The target is an HPt domain-containing protein from Mesorhizobium.

Target sequence: MDVAQDALDKLLDLIGGDQDSLAELIESFLEESTLLVEQMRRAAESGDRSGLGRAAHTLKSSARDFGANQLSALCAAMEQSCRASMPGGAATEVELIADACDRVSGDLSSRLADLKRGGQPNEHRIGDTTT

Starting minibinder sequence: NKIVKFSKEELKEILEIAEEFAKTNKSFQARLVYFIARDLEKNGGKITEEAEKALYESMDFLKEEEQ

The predicted pose of the binder on its target:
């Protein structure tokens, strides 16, 4: 739902249709996104504007690649806010990002479980998928 | 879609950069660069324009992180 179906198909195509590589990318995002959200929380708490902006920039990029457009937009807004000064509602905005990230992670975890369980997913023909 | 061809020199350089990032960086972007570069090698230096764009965007991101 929060991860566009055609975005996963597109990402798979970018890496040559390698389902194992897609699973590794998903695993990497799940691990990295958790660390980035914690970095954002600490940065917001400590007033680390640069650290907050960098973590938002990183999560924005990977969220966009997975077609997680709401999460990416929240991260982009945070990144932009951090360019000038420490945003006044930073802790609240970080928790909005965390909530969106949890939903994206749920979608990706389901897809990862399917990739690991099934050796023959019905959707491995990515080139046949329309946008 | 349009196919982009890399010269043998360009392919060698991309593969070296991708491997170096993979050794020092466990981020999503480093892994994406590595997997695109591996596919580029498998296809004899050919990928789509979309894959080339993703490759260079991710490489640029990783270079920014080193600063």
């Amino acid at each position: 739902m929060d991860v566009a179906q055609d975005a996963l198909d597109k990402l798979l195509d970018l890496i040559g249709g390698d389902q194992d590589s897609l699973a590794e990318l998903i695993e990497s995002f799940l691990e990295e996104s958790t660390l980035l959200v914690e970095q954002m929380r600490r940065a917001a708490e400590s007033g680390d504007r640069s650290g907050l902006g960098r973590a938002a920039h990183t999560l924005k990029s990977s969220a966009r690649d997975f077609g997680a457009n709401q999460l990416s937009a929240l991260c982009a807004a945070m990144e932009q806010s951090c360019r000038a000064s420490m945003p006044g509602g930073a802790a609240t905005e970080v928790e909005l990002i965390a909530d969106a990230c949890d939903r994206v992670s749920g979608d990706l975890s389901s897809r990862l479980a399917d990739l690991k369980r099934g050796g023959q997913p019905n959707e491995h023909r990515i080139g046949d998928t329309t946008t | 879609n349009k196919i982009v061809k890399f010269s043998k020199e360009e392919l060698k350089e991309i593969l070296e950069i991708a491997e170096e990032f993979a050794k020092t960086n466990k981020s999503f972007q480093a892994r994406l660069v590595y997997f695109i570069a591996r596919d580029l090698e498998k296809n004899g230096g050919k990928i789509t324009e979309e894959a080339e764009k993703a490759l260079y965007e991710s490489m640029d991101f990783l270079k920014e992180e080193e600063q």

All structures and effects on binding described here are computational predictions, not measurements.

What happens with Leu32Glu, which puts an acid in the binder's second helix where leucine rests against target Leu25?

Prediction: Computed binding goes down, so the starting sequence remains the working design. Glu32 loses the Leu25 contact and sits near target Asp65, which probably repels it. Binder Ala51 also loses contact with target Leu14.

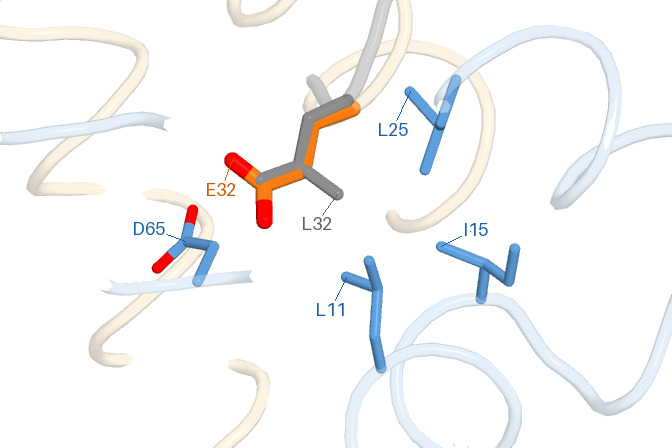
Leu32Glu, with the old side chain gray, the new one orange, and target Leu11, Ile15, Leu25 and Asp65 blue. Throughout, dashed lines are the polar contacts of just the one model drawn; the text counts only contacts that most of the models share.

In the same helix, Phe28 nestles against target Leu25, Ser62, Asp65 and Phe66. What does adding a hydroxyl through Phe28Tyr do?

Prediction: The change is expected to enhance affinity and enters the working design. Tyrosine keeps that packing and hydrogen-bonds to Asp65, which likely outweighs the loss of hydrogen bonds to target Ser21 and Ser28.

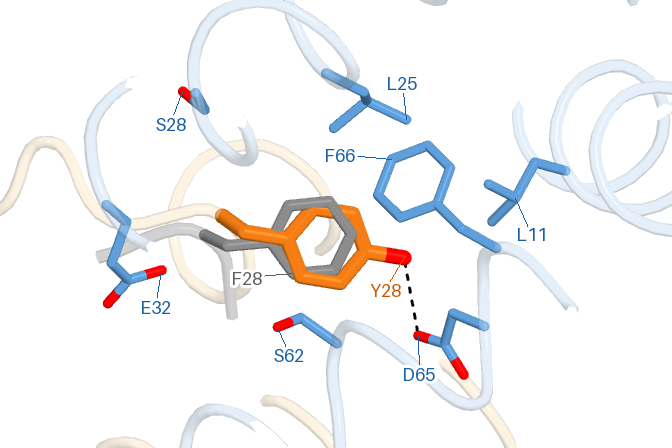
Phe28Tyr among target Leu25, Ser62, Asp65 and Phe66.

Binder loop residues Lys26 and Ser27 brush target Ser28, while third-helix Glu57 grazes target Arg64. How does Lys26Thr + Ser27Arg + Glu57Asp fare?

Prediction: Computed binding holds about level, and the changes are dropped. Arg27 forms a salt bridge with target Glu32 and touches target Thr58, without evident net benefit.

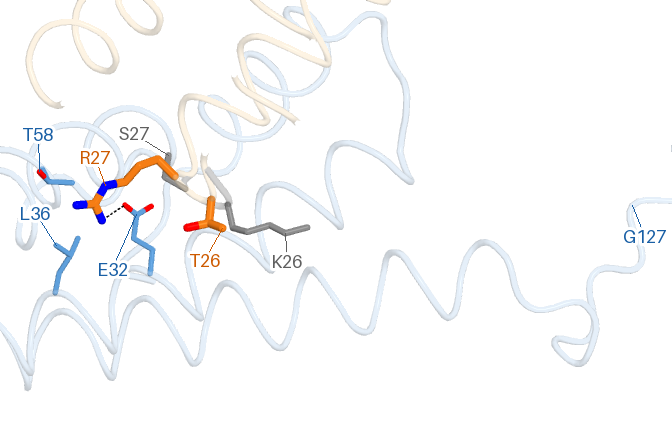
Ser27Arg and Lys26Thr with target Glu32, Leu36 and Thr58.

Ala51, in the binder's third helix, lies against target Leu14. What if Ala51Leu enlarges it?

Prediction: This design is predicted to bind far worse, so alanine stays. Leucine still touches Leu14, and the contacts alone do not explain the drop. There may be room for only a small side chain.

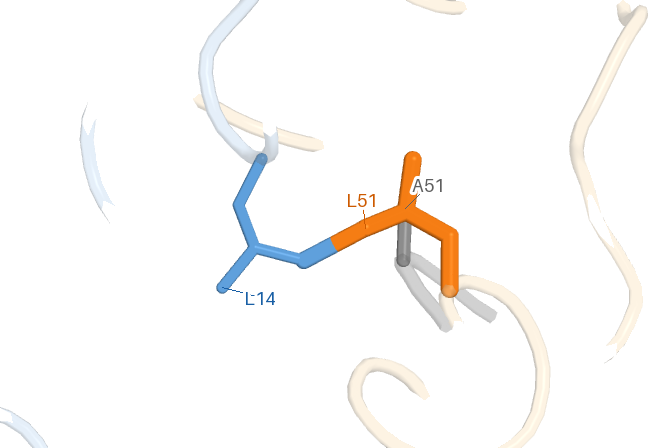
Ala51Leu beside target Leu14.

What about Arg31Ser + Leu32Trp + Ala51Ile, replacing an arginine paired with target Glu24 and the residues facing target Leu25 and Leu14?

Prediction: Computed binding falls sharply, and the working design stands. The salt bridge disappears, while Trp32 meets target Leu25 and Asp65, and Ile51 still meets Leu14. Bulk at position 51 may contribute, though no change is isolated.

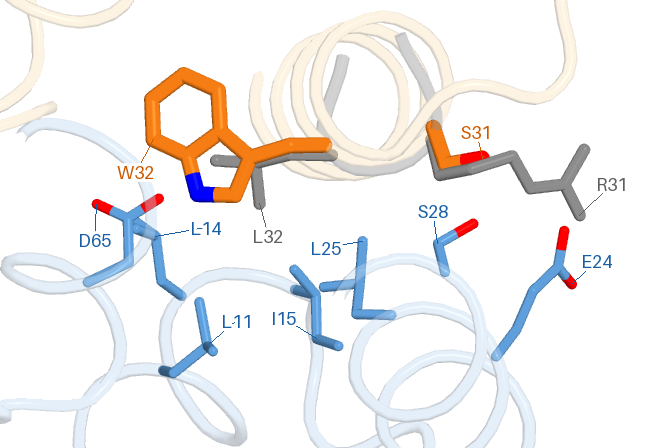
Leu32Trp and Arg31Ser with target Glu24, Leu25 and Asp65.

In the binder's third helix, Glu50 skims target Leu14 next to Ala51, and Glu65 skims target Thr58. What follows from Glu50Tyr + Ala51Val + Glu65Lys?

Prediction: The set is expected to reduce affinity greatly and is discarded. Tyr50 and Val51 both contact Leu14, but the result again fits a need for a small residue at 51.

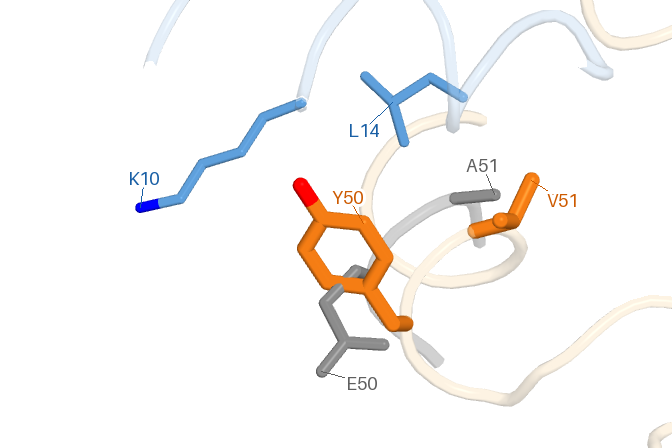
Glu50Tyr and Ala51Val near target Lys10 and Leu14.

Asp39, in the binder's second helix, leans on target Ile15 and Gly16. Does lengthening it with Asp39Glu matter?

Prediction: Expected affinity is about the same, and aspartate stays. Glutamate keeps both contacts, suggesting room for extra length.

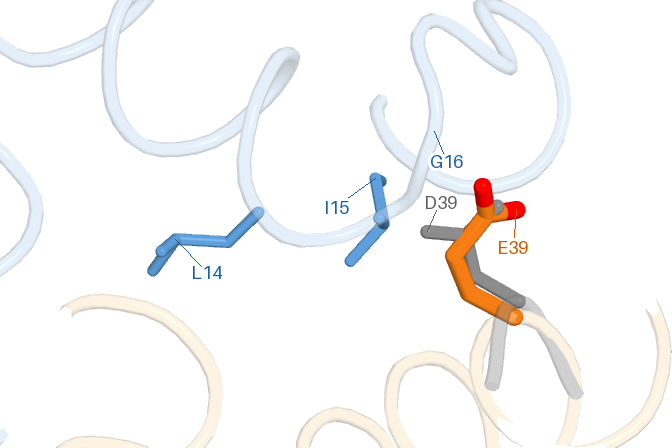
Asp39Glu beside target Leu14, Ile15 and Gly16.

And if Asp39Ser puts a small, neutral residue against that same pair?

Prediction: Computed binding hardly moves, so serine is not adopted. It retains only the contact with target Ile15, implying that neither the charge nor the Gly16 contact is essential.

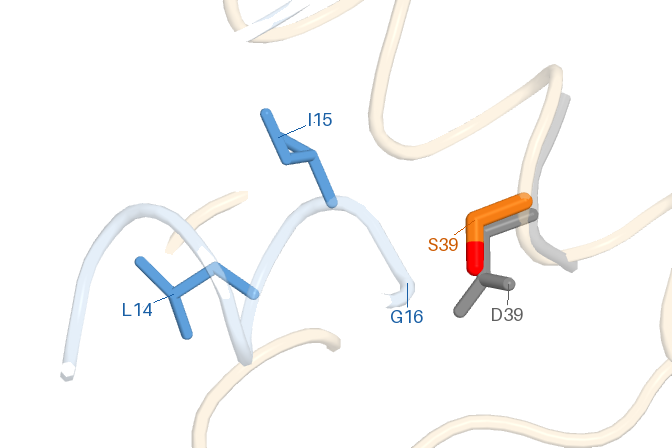
Asp39Ser beside target Leu14, Ile15 and Gly16.

What does Lys26Arg do in the binder loop, where lysine only grazes target Ser28?

Prediction: The design is predicted to bind about equally, and lysine remains. Arg26 gains a backbone hydrogen bond to Ser28, apparently of little consequence.

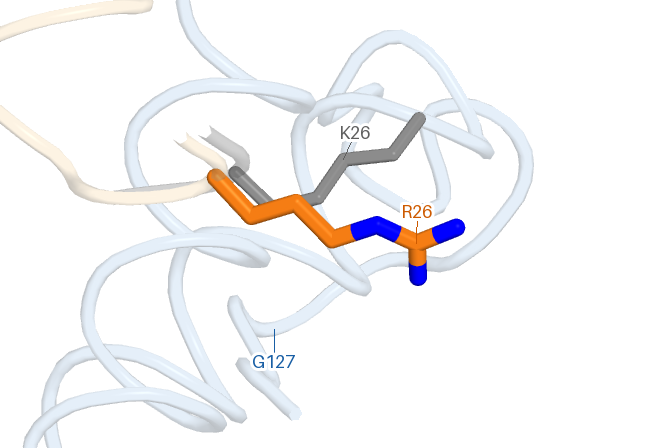
Lys26Arg with target Gly127.

Along the binder's second helix, Gln29 hydrogen-bonds to target Ser61, Arg31 pairs with target Glu24, and Tyr34 has no lasting partner. How does Gln29Arg + Arg31Lys + Tyr34Glu compare?

Prediction: Computed binding goes up, and all three changes join the working design. Arg29 hydrogen-bonds to Ser61, including its backbone, and forms a salt bridge with target Asp65. Lys31 keeps the Glu24 bridge and lies along target Leu25, while binder Tyr28 adds contacts with target Ser28 and Phe29. Glu34 makes no steady contact. Charge pairing with Asp65 is a plausible reason, but the credit belongs to the set.

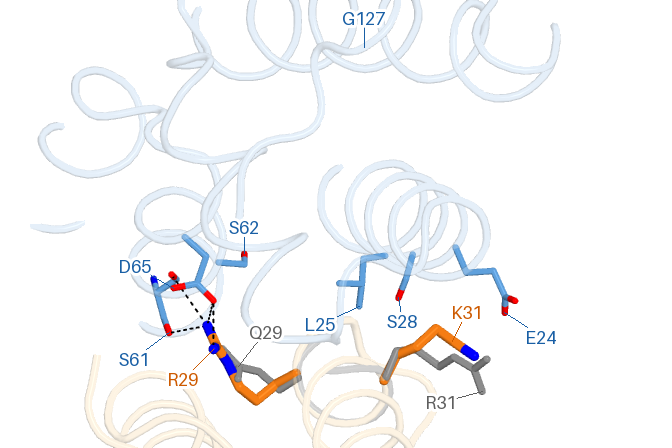
Arg31Lys and Gln29Arg with target Glu24, Leu25, Ser61 and Asp65.

Second-helix Phe35 covers target Ile15, Ser21, Glu24 and Leu25. What comes of a more polar ring, Phe35His?

Prediction: Expected affinity stays similar, and phenylalanine is retained. Histidine hydrogen-bonds to Ser21 and Glu24, but binder Lys31 loses its salt bridge, so gains and losses may cancel.

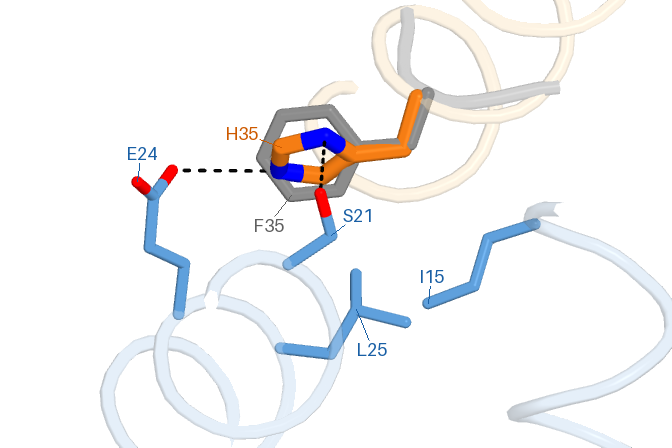
Phe35His against target Ile15, Ser21, Glu24 and Leu25.

Binder Arg29 engages target Ser61 and Asp65, Ile36 brushes target Leu14 and Ile15, and Glu65 now hydrogen-bonds to target Thr58. What about Arg29Glu + Ile36Val + Glu65Trp?

Prediction: The combination is predicted to impair binding severely and is set aside. The polar bonds at 29 and 65 vanish, and Val36 stays marginal. Reversing the charge that paired with Asp65 is a likely contributor.

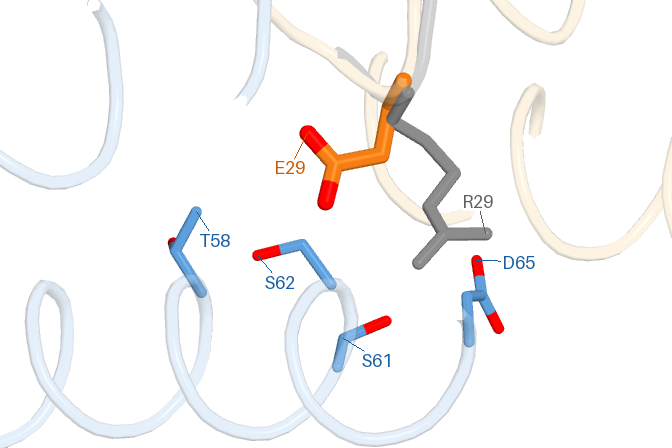
Arg29Glu near target Thr58, Ser61, Ser62 and Asp65.

What happens under Tyr28Met + Phe61Gln + Glu65Ser, replacing the tyrosine bonded to target Asp65, a third-helix ring over target His57, Thr58 and Ser61, and the acid bonded to Thr58?

Prediction: This design is predicted to bind worse and is not kept. Methionine preserves most of tyrosine's packing but loses Asp65, Gln61 only grazes Ser61, and Ser65 disengages. Any of these losses could matter.

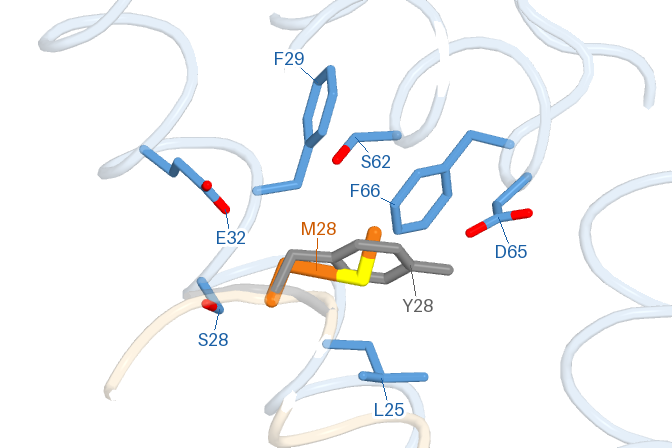
Tyr28Met among target Leu25, Phe29, Asp65 and Phe66.

Binder Ser27 lightly meets target Ser28 and Glu32, while Tyr28 and Arg29 share target Asp65. Where does Ser27Glu + Tyr28His + Arg29Lys lead?

Prediction: Computed binding goes down steeply, leaving the working design unchanged. His28 and Lys29 still bond to Asp65, but the smaller ring covers less surface, and Glu27 approaches target Glu31. Poorer packing and repulsion probably combine.

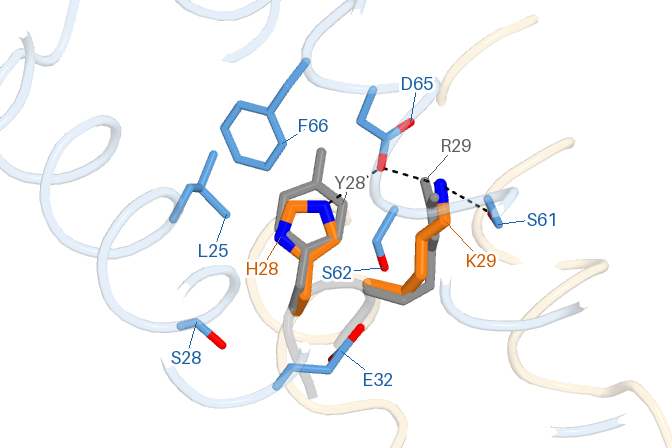
Tyr28His and Arg29Lys with target Leu25, Ser61, Asp65 and Phe66.

Binder Leu32 touches target Leu25, and third-helix Ala51 and Ala54 both meet target Leu14. How does Leu32Phe + Ala51Leu + Ala54Gly fare?

Prediction: It is expected to reduce affinity greatly and is dropped. Phe32 shifts to target Leu11, Gly54 loses Leu14, and Leu51 retains it. Given its earlier effect alone, Ala51Leu could suffice to explain this.

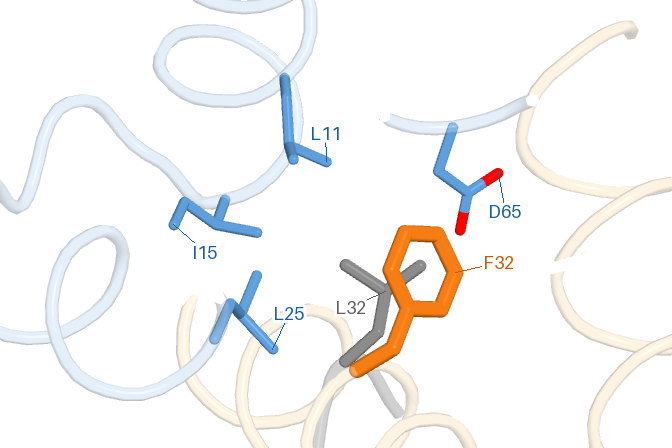
Leu32Phe with target Leu11, Ile15, Leu25 and Asp65.

Binder Lys31 runs along target Glu24 and Leu25. What if Lys31Leu removes its charge?

Prediction: Computed binding is essentially unchanged, and lysine stays. Leucine touches both residues without a salt bridge, suggesting that packing can be enough here.

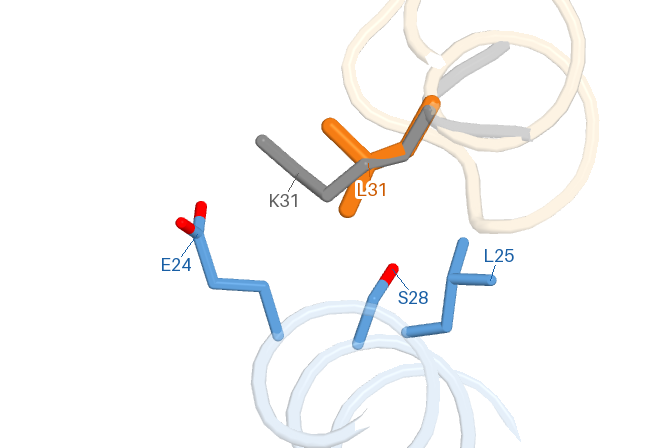
Lys31Leu beside target Glu24, Leu25 and Ser28.

Late in the binder's third helix, Glu64 hydrogen-bonds to target His57. What is the effect of Glu64Ile?

Prediction: The design is expected to bind much as before and is not adopted. Isoleucine makes no lasting contact, and binder Glu65 loses its bond to target Thr58, so both hydrogen bonds appear dispensable.

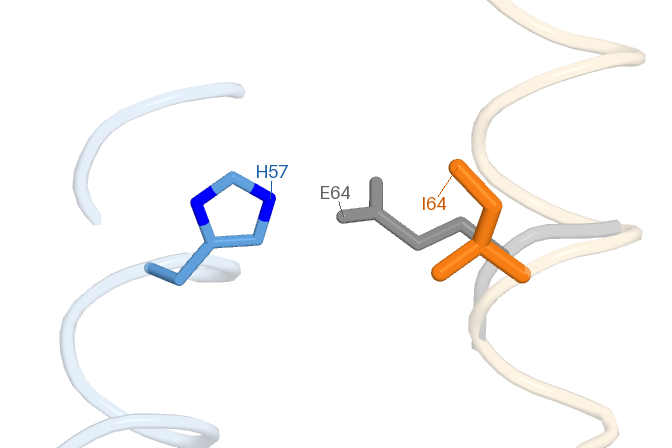
Glu64Ile near target His57.

What results from Arg29Leu + Ile36Glu + Glu65Gln, altering the binder's links to target Ser61, Asp65 and Thr58 and its light touch on target Leu14?

Prediction: The set is predicted to impair binding heavily and is discarded. Leu29 cannot make arginine's polar bonds, and Gln65 disengages. Glu36 meets Leu14 while binder Ala51 and Ala54 lose it. Losing arginine and pressing an acid against a hydrophobic residue may both be costly.

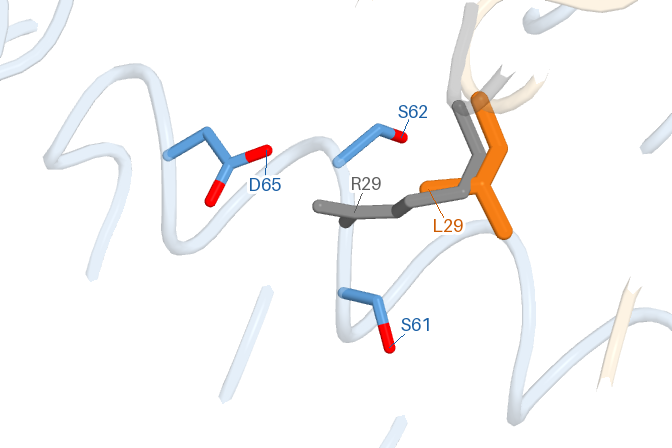
Arg29Leu near target Ser61, Ser62 and Asp65.

The best design overall carries Phe28Tyr + Gln29Arg + Arg31Lys + Tyr34Glu and is predicted to bind far better than the start, with a confidently modelled interface.

Final sequence: NKIVKFSKEELKEILEIAEEFAKTNKSYRAKLVEFIARDLEKNGGKITEEAEKALYESMDFLKEEEQ

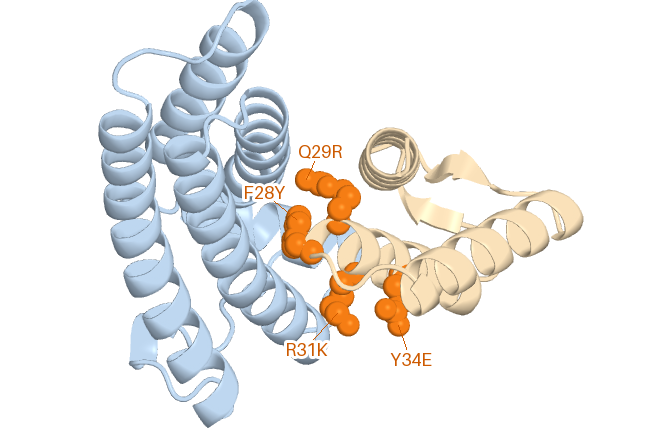
The final complex, with the target pale blue, the binder pale orange and changed side chains as orange spheres.

The predictions favor an interface carried by the binder's second helix. Position 28 suits tyrosine, whose ring packs among target Leu25, Phe29 and Phe66 while it hydrogen-bonds to target Asp65. Position 29 appears to suit arginine, reaching target Ser61 and Asp65, although it is only ever changed alongside other residues. Binder Leu32 supplies hydrophobic contact with target Leu25. In the third helix, small Ala51 and Ala54 fit against target Leu14, and Phe61 covers target His57 and Thr58.

Computed binding tolerates lysine or leucine at binder position 31, phenylalanine or histidine at 35, and the changes tried at 26, 39 and 64. The predictions argue against enlarging Ala51 or placing an acid at 32 and, less directly, against acids at 27, 29 or 36 and giving up Tyr28 or Phe61.